Engineer: How does a binder cover exposed greasy side chains while satisfying the polar and charged groups around them? That is the problem at this site on a DUF302 domain-containing protein, and our binder is a nanobody, numbered sequentially along its chain.

The target sequence is: MKSGGMVIIKSDATYNDTVFRLNEALEMHEIVPMAWIDHAELARAAGLSLRPLLLVVFGNPSVGTPLMRTRPALGIDLPLKLLVWEAEDSVWIGYNEMAWLAARHRLPNDRPELAAMRNAIQSVASQTAGERVRQ

The starting nanobody is: QVQLVESGGGLVQPGGSLRLSCAASGSSVDFFLMGWYRQAPGEQRESVASMFGNTITYYADSVKGRFTISRDNAKNTVALQMNSLKPEDTAVYYCHARSTSGLKLYKYWGQGTQVTVSS

Predicted starting complex, target first:
């Protein structure tokens, strides 16, 4: 599902289990997260309430640096980010479409760095949502 | 540098309770994950319970409803309250933590504490 330049997919698990799948998916792909931002915890610390909402930030300088060298403003949208949240009875995973990012920053669509980023975040998101492991 | 020190293990009768505690010492390190693994003789080490941040918890199916993980970030500690203990829970319990710095992931393990559930 796509919404405003984002890919949004449904998890088949609880919020907590989805977050731990995300951690496993990142490890399996040898991706080291740069930051975890728990918006619900930040809200609670400020005396506000927010339903579960977690952002993970991750990247690979070897992939992002060549793009940012020619388009420094792309740095506002990198490193890549993946969002997990609970709404109503469902848990959702969202990330920015690479085609949307490319269009925003006027990057050629055929850059291999864009394909690498798209493949990485699609794989992590699919596994986090519940892609079945074949035996 | 970073040391994880477990406490609270011991011998308990079936149906009893124990509380494990783990404290991190050494360099000032923020752990995004702290938790507990266990290993019975001849078995592989398995995840028991983990806490991501302050509120996001994971439990193995075999312990759900009986074990509760909690964390105190101010003291950089994690605890495991174990209720309704069974002989199958007999194992060495290891504290585990993970952090990142730059693009490196660091994993830390305690020395382990024995839990024995026997009549």
């Amino acid at each position: 599902m796509k919404s405003g330049g984002m890919v949004i997919i449904k998890s088949d698990a609880t919020y907590n289990d989805t977050v731990f799948r995300l951690n496993e998916a990142l490890e399996m792909h040898e991706i080291v997260p740069m930051a975890w931002i728990d918006h619900a915890e930040l809200a609670r610390a400020a005396g506000l309430s927010l339903r579960p909402l977690l952002l993970v930030v991750f990247g690979n300088p070897s992939v992002g640096t060549p793009l940012m060298r020619t388009r420094p403003a792309l740095g506002i949208d990198l490193p890549l980010k993946l969002l997990v949240w609970e709404a109503e009875d469902s848990v959702w995973i969202g990330y920015n479409e690479m085609a949307w990012l490319a269009a925003r920053h006027r990057l050629p669509n055929d850059r291999p760095e864009l394909a690498a980023m798209r493949n990485a975040i699609q794989s992590v998101a699919s596994q986090t949502a519940g892609e079945r492991v074949r035996q | 540098q970073v040391q994880l020190v477990e406490s609270g293990g011991g011998l308990v009768q079936p149906g009893g309770s124990l509380r494990l505690s783990c404290a991190a010492s050494g360099s000032s390190v923020d752990f995004f994950l702290m938790g507990w693994y266990r290993q019975a003789p001849g078995e592989q080490r398995e995840s028991v319970a983990s806490m991501f941040g302050n509120t996001i918890t994971y439990y193995a199916d075999s312990v759900k409803g009986r074990f509760t993980i909690s964390r105190d970030n101010a003291k950089n500690t994690v605890a495991l309250q174990m209720n309704s203990l069974k002989p199958e829970d007999t194992a060495v319990y290891y504290c585990h933590a993970r952090s990142t710095s730059g693009l490196k992931l660091y994993k830390y393990w305690g020395q382990g504490t024995q839990v024995t559930v026997s009549s």

Analyst: All structures and outcomes here are computed, not measured. At the start, the binder's CDR2 lies along a target helix: Phe52 against Val19 and Phe20, Ile56 against Tyr15, Asn16 and Val19, and Tyr58 against Phe20. Phe32 in CDR1 meets target Trp36. CDR3 covers target Val32, Pro33, Met34 and Pro61, and its Arg98 and Lys107 form salt bridges with target Glu27.

Engineer: What is the net effect of R98L in the first trial?

Analyst: No net effect on binding is predicted. Leucine gives up the salt bridge and only grazes target Asn23 and Glu27, suggesting that this charge pair is dispensable. The starting design stays.

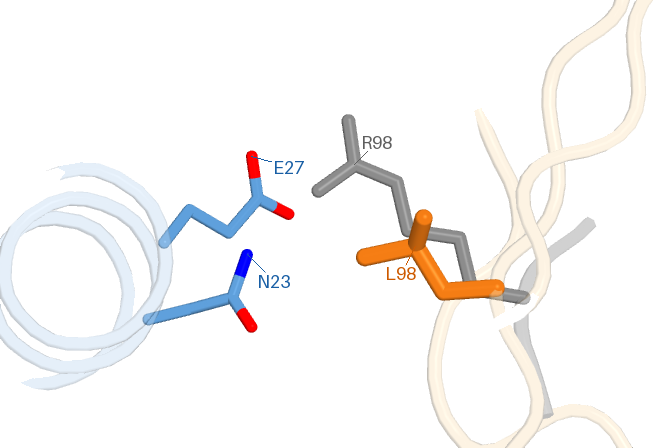
R98L beside target Asn23 and Glu27, with the old side chain gray, the new one orange and target residues blue. Only one of the repeated predictions is pictured each time, with dashes for its possible hydrogen bonds; the description keeps to bonds found in a majority of the models.

Engineer: How would you rate L33V, S50E and Y58L together?

Analyst: Very harmful, most likely, with no reliable pose predicted. Binder Leu33 was brushing target Asn23, while Ser50 skimmed Phe20 and Tyr58 rested on it. Putting a charge beside that ring while removing an aromatic partner may be costly, but the substitutions cannot be separated.

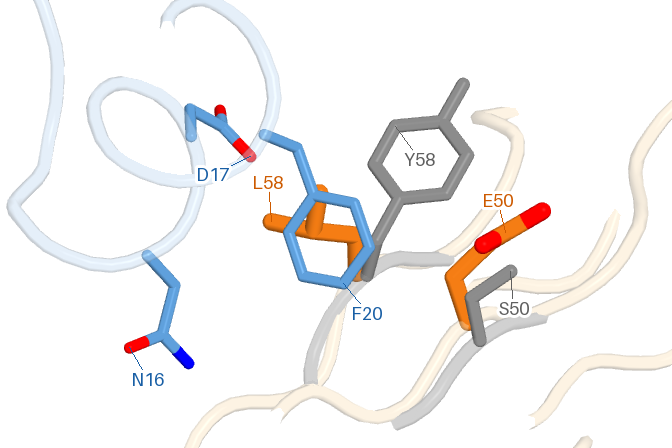
Y58L and S50E, laid onto the earlier pose, with target Asn16, Asp17 and Phe20.

Engineer: Should I prioritize R98Q?

Analyst: Yes, predicted binding rises, and this becomes the best design so far. Like leucine, glutamine loses the salt bridge and makes only glancing contact with target Asn23 and Glu27. Binder Thr57 also loses a hydrogen bond to target Asn16, keeping its backbone one. A neutral amide may suit these polar neighbors, but the contacts do not explain the gain.

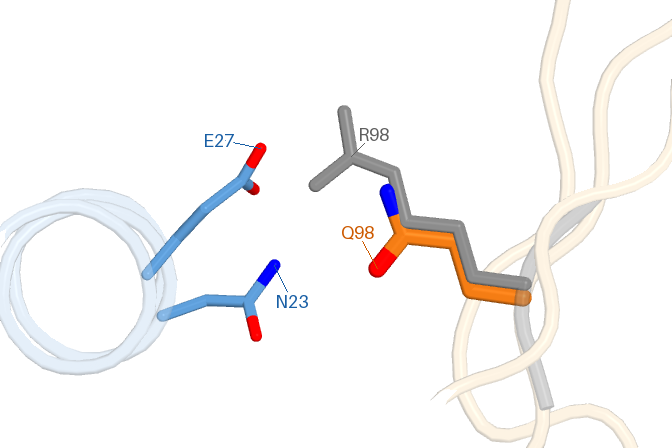
R98Q with target Asn23 and Glu27.

Engineer: If F32W, I56F and Y58E were the only differences from the best design so far, would binding stay the same?

Analyst: No, it is predicted to fall sharply, with no dependable pose. Binder Phe32 was against target Pro33 and Trp36, Ile56 against the helix from Tyr15 to Phe20, and Tyr58 against Phe20. Larger rings could crowd the fit, and glutamate could repel nearby target Asp17.

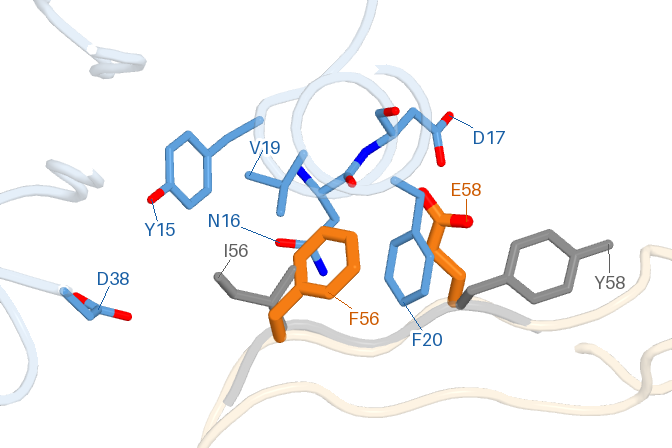
I56F and Y58E, laid onto the earlier pose, with target Tyr15, Asn16, Asp17, Val19 and Phe20.

Engineer: Should I expect L103G to boost binding?

Analyst: No, expect little change, so it is not kept. This CDR3 leucine covered target Met34 and Pro61, whereas glycine just reaches Val32. Binder Thr100 also loses its packing against target Val32 and Pro33. New contacts may compensate: binder Gln98 hydrogen-bonds to target Asn23, and Lys107 leans against Glu27.

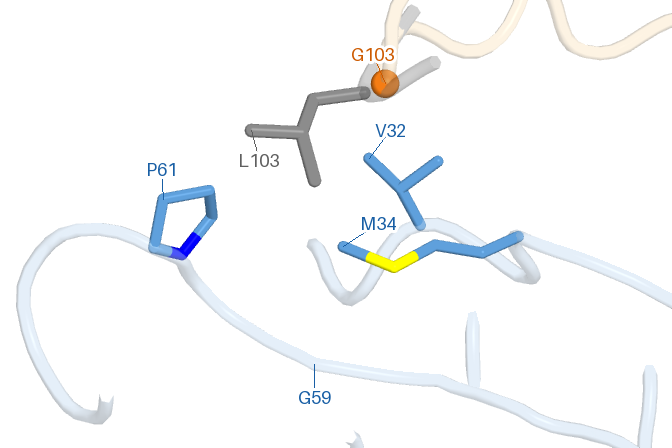
L103G with target Val32, Met34 and Pro61.

Engineer: What is the net effect of F32Y, F52Y and N54R?

Analyst: A large predicted loss, with no trustworthy pose. Binder Phe32 lay against target Pro33 and Trp36, and binder Asn54 grazed Glu41. In the best design so far, Phe52 nestles among target Val19, Phe20, Asn23, Trp36 and Leu54. That mostly hydrophobic pocket may reject a hydroxyl, though this trial cannot isolate it.

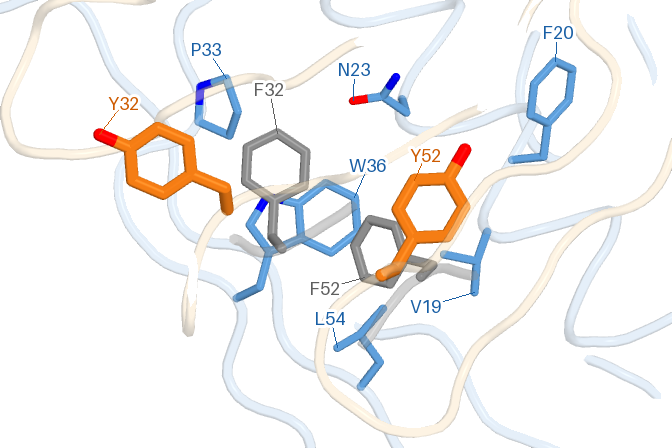
F52Y and F32Y with target Val19, Phe20, Asn23, Pro33, Trp36 and Leu54.

Engineer: How does L33I rate alone?

Analyst: Harmful, according to the prediction. Binder Leu33 rests on target Phe20, but isoleucine only brushes Asn23 and Trp36. Binder Phe32 loses target Pro33 and Trp36, and Phe52 loses target Leu54. Branching nearer the backbone may disturb this packing, apparently outweighing a new salt bridge from binder Lys64 to target Asp17 and a hydrogen bond from Gln98 to Asn23.

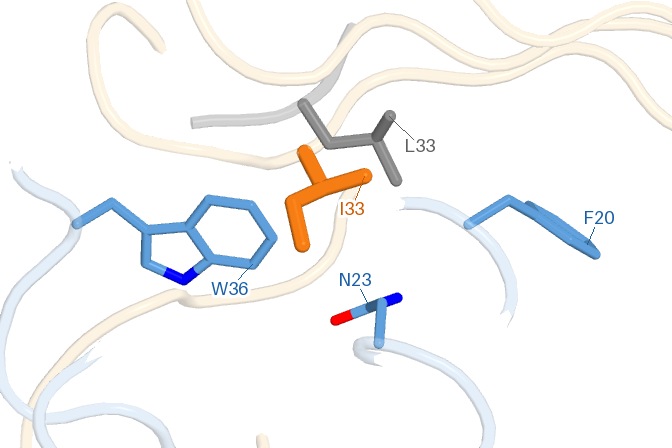
L33I with target Phe20, Asn23 and Trp36.

Engineer: Should I prioritize T57I?

Analyst: No, predicted binding falls steeply and the pose becomes uncertain. Binder Thr57 hydrogen-bonds to target Asn16 through its backbone, which isoleucine could also do, so that contact does not explain the loss. The small polar side chain may help position CDR2.

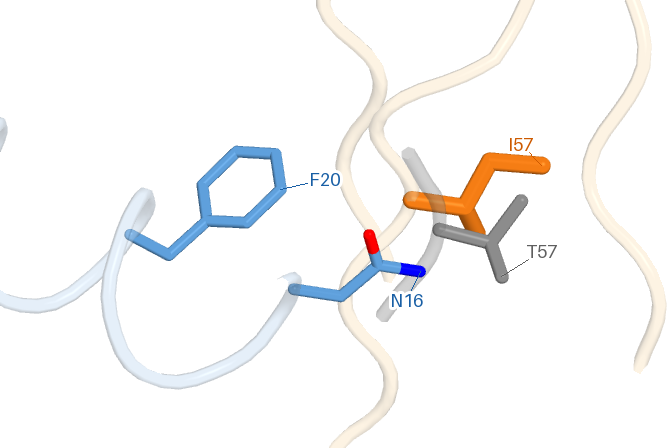
T57I with target Asn16 and Phe20.

Engineer: With only M51H, F52W and L103V changed, would binding hold?

Analyst: No, a large decrease is predicted, without a settled pose. Binder Met51 skimmed target Phe20, Phe52 filled its pocket, and Leu103 covered Met34 and Pro61. Since position 103 tolerated glycine, suspicion falls more on an oversized tryptophan or the polar histidine.

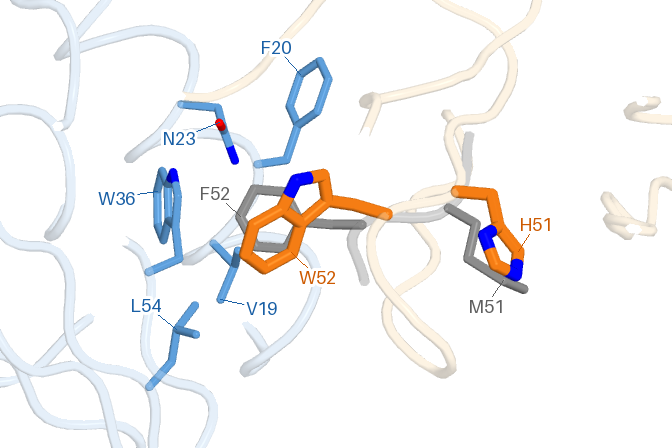
F52W and M51H with target Val19, Phe20, Asn23, Trp36 and Leu54.

Engineer: Should I expect a boost from F52H, N54D and T100D?

Analyst: No, expect a severe decline, with no credible pose. Histidine makes the binder's pocket-filling ring polar, and Asp54 brings negative charge toward target Glu41. Aspartate also replaces binder Thr100, which touched target Val32 and Pro33 and hydrogen-bonded to the Pro33 backbone. Any of these could contribute.

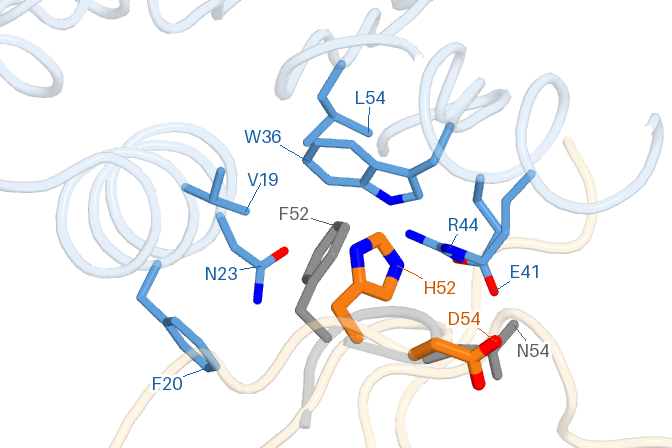
F52H and N54D, laid onto the earlier pose, with target Val19, Phe20, Trp36, Glu41 and Arg44.

Engineer: What is the net effect of F52S?

Analyst: A large predicted loss, and the model cannot place the binder reliably. This isolates position 52. Serine is too small and polar to replace a phenyl ring among target Val19, Phe20, Trp36 and Leu54, which suggests that the ring anchors the interface.

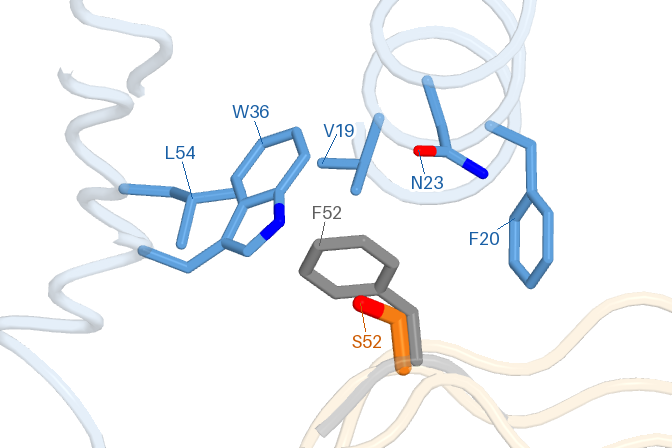
F52S, laid onto the earlier pose, with target Val19, Phe20, Asn23, Trp36 and Leu54.

Engineer: How would you rate T55I, I56L and G102D?

Analyst: Strongly harmful, most likely, with the predicted pose unresolved. Binder Thr55 lightly touched target Asn16 and Arg44, Ile56 fitted against the helix, and Gly102 grazed Val32 and Met34. Altered CDR2 shape or a charge beside hydrophobic residues could be responsible.

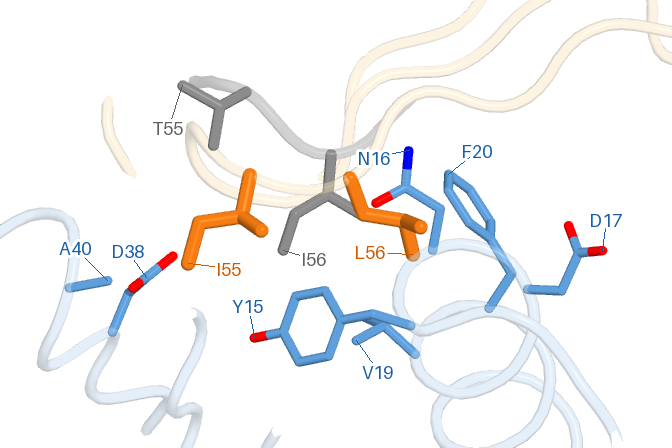
I56L and T55I, laid onto the earlier pose, with target Tyr15, Asn16, Val19 and Phe20.

Engineer: Is S50M one to prioritize?

Analyst: No, predicted binding falls. Both serine and methionine contact target Phe20, so the extra bulk finds no new partner, while binder Phe52 loses target Asn23. Space beside Phe20 may be limited.

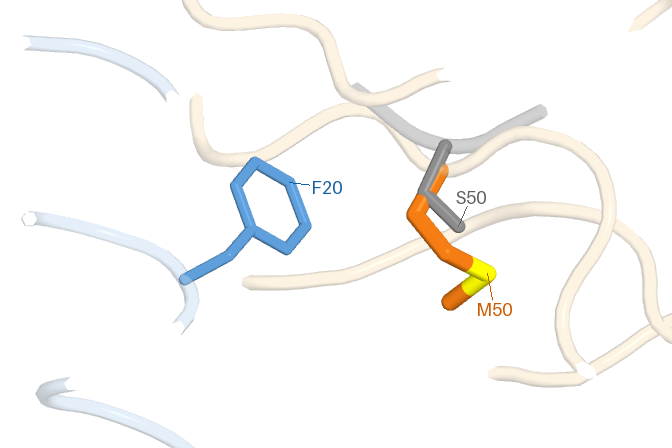
S50M with target Phe20.

Engineer: Would binding remain the same with just L33I, N54R and G102V?

Analyst: No, it is predicted to drop greatly, leaving no convincing pose. Binder Leu33 touched target Phe20, Asn54 skimmed Glu41, and Gly102 skimmed Val32 and Met34. L33I alone cost less, so the added bulk at 54 or 102 probably contributes, even though arginine could pair with glutamate.

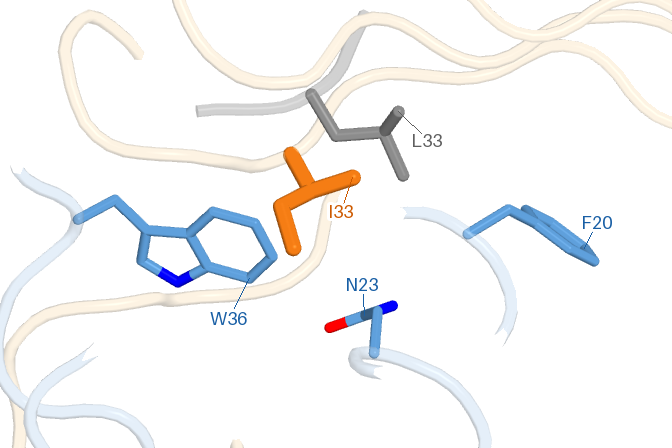
L33I with target Phe20, Asn23 and Trp36.

Engineer: Should I expect S99A to boost binding?

Analyst: Yes, a boost is predicted, and it joins R98Q in the best design so far. Neither side chain at this CDR3 position makes lasting target contact, and binder Phe52 loses target Asn23, so the contacts offer no explanation. Alanine might favor a useful loop shape.

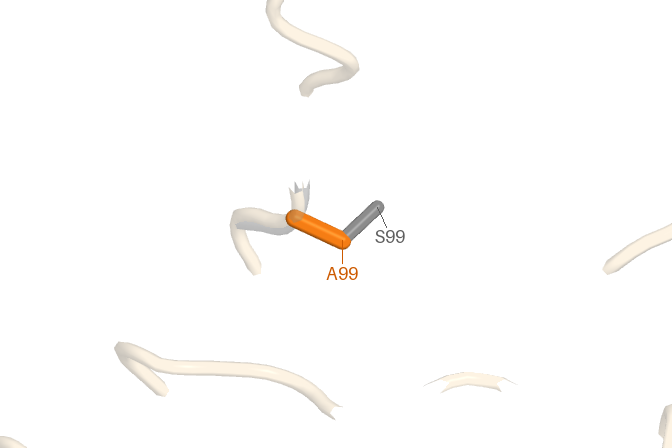
S99A, with no target residue close enough to draw.

Engineer: What is the net effect of L33F?

Analyst: A large predicted loss. The ring keeps leucine's contact with target Phe20 and adds Asn23. Binder Phe52 regains Asn23, and hydrogen bonds form from binder Thr57 to target Asn16 and from Gln98 to Glu27. However, binder Phe52 and Ile56 both lose Phe20, and Thr100 loses its bond to the Pro33 backbone. The larger ring seems to displace more valuable contacts.

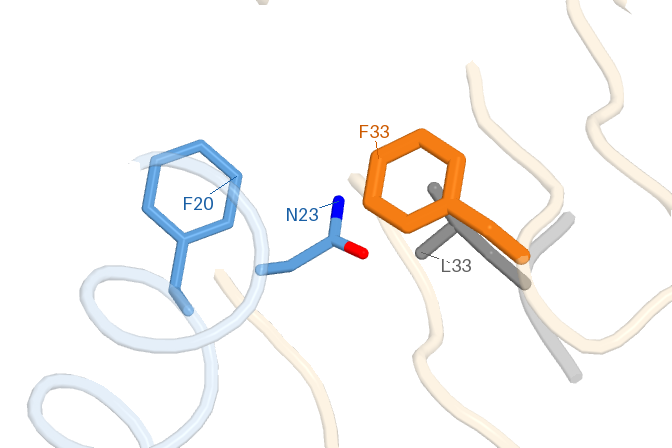
L33F with target Phe20 and Asn23.

Engineer: How would you rate F32Y, L33I and S101E?

Analyst: Beneficial by the prediction, so all three are kept. Binder Tyr32 retains target Trp36 but loses Pro33, Ile33 leaves Phe20 to brush Asn23 and Trp36, and Glu101, like serine, has no steady partner. Binder Ser47 gains target Phe20, Phe52 regains Asn23, and Lys64 forms a salt bridge with Asp17. Binder Ser50 and Ile56 lose Phe20, and Phe52 loses target Leu54. No single substitution can take the credit. L33I was unfavorable alone, before S99A, so its effect may depend on its neighbors.

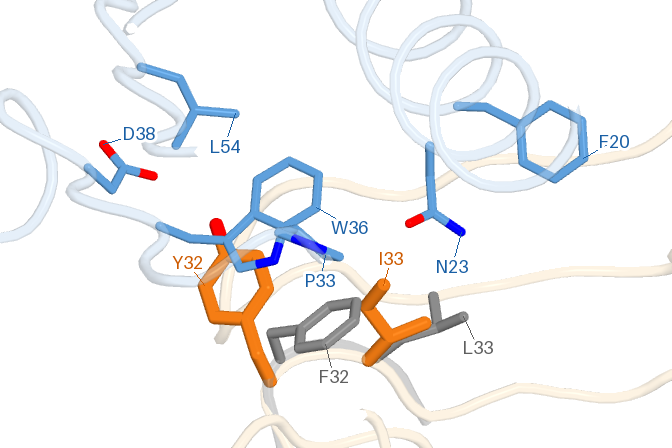
F32Y and L33I with target Phe20, Asn23, Pro33 and Trp36.

Engineer: Which design is best overall?

Analyst: That one, carrying F32Y, L33I, R98Q, S99A and S101E. Its predicted binding is far better than the starting design's, and its modelled interface is confident.

Its sequence is: QVQLVESGGGLVQPGGSLRLSCAASGSSVDFYIMGWYRQAPGEQRESVASMFGNTITYYADSVKGRFTISRDNAKNTVALQMNSLKPEDTAVYYCHAQATEGLKLYKYWGQGTQVTVSS

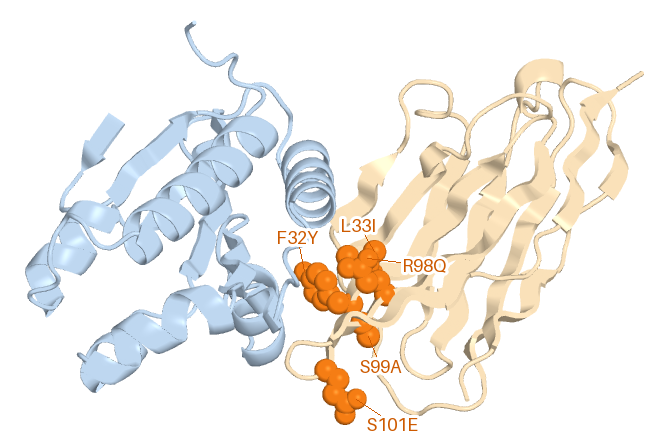
The final complex, with the target pale blue, the binder pale orange and side chains that differ from the start as orange spheres.

Engineer: What does this target want from a binder?

Analyst: The predictions favor phenylalanine at binder position 52, among target Val19, Phe20 and Trp36, and threonine at 57, whose backbone bonds to Asn16. Ile56 and Tyr58 along the helix and an aromatic at 32 against Trp36 complete that face, though they were changed only in combinations. In CDR3, the predictions favor glutamine at 98 and alanine at 99, with Thr100 bonding to the target's Pro33 backbone; Leu103 appears dispensable. Around the edge, binder Asn54, Lys64 and Lys107 pair with target Glu41, Asp17 and Glu27.

They disfavor serine at 52, isoleucine at 57, and extra bulk at 33 or 50 beside target Phe20. Every variant replacing Phe52 fares much worse, and added contacts appear to be of little use when they disturb the packing around it.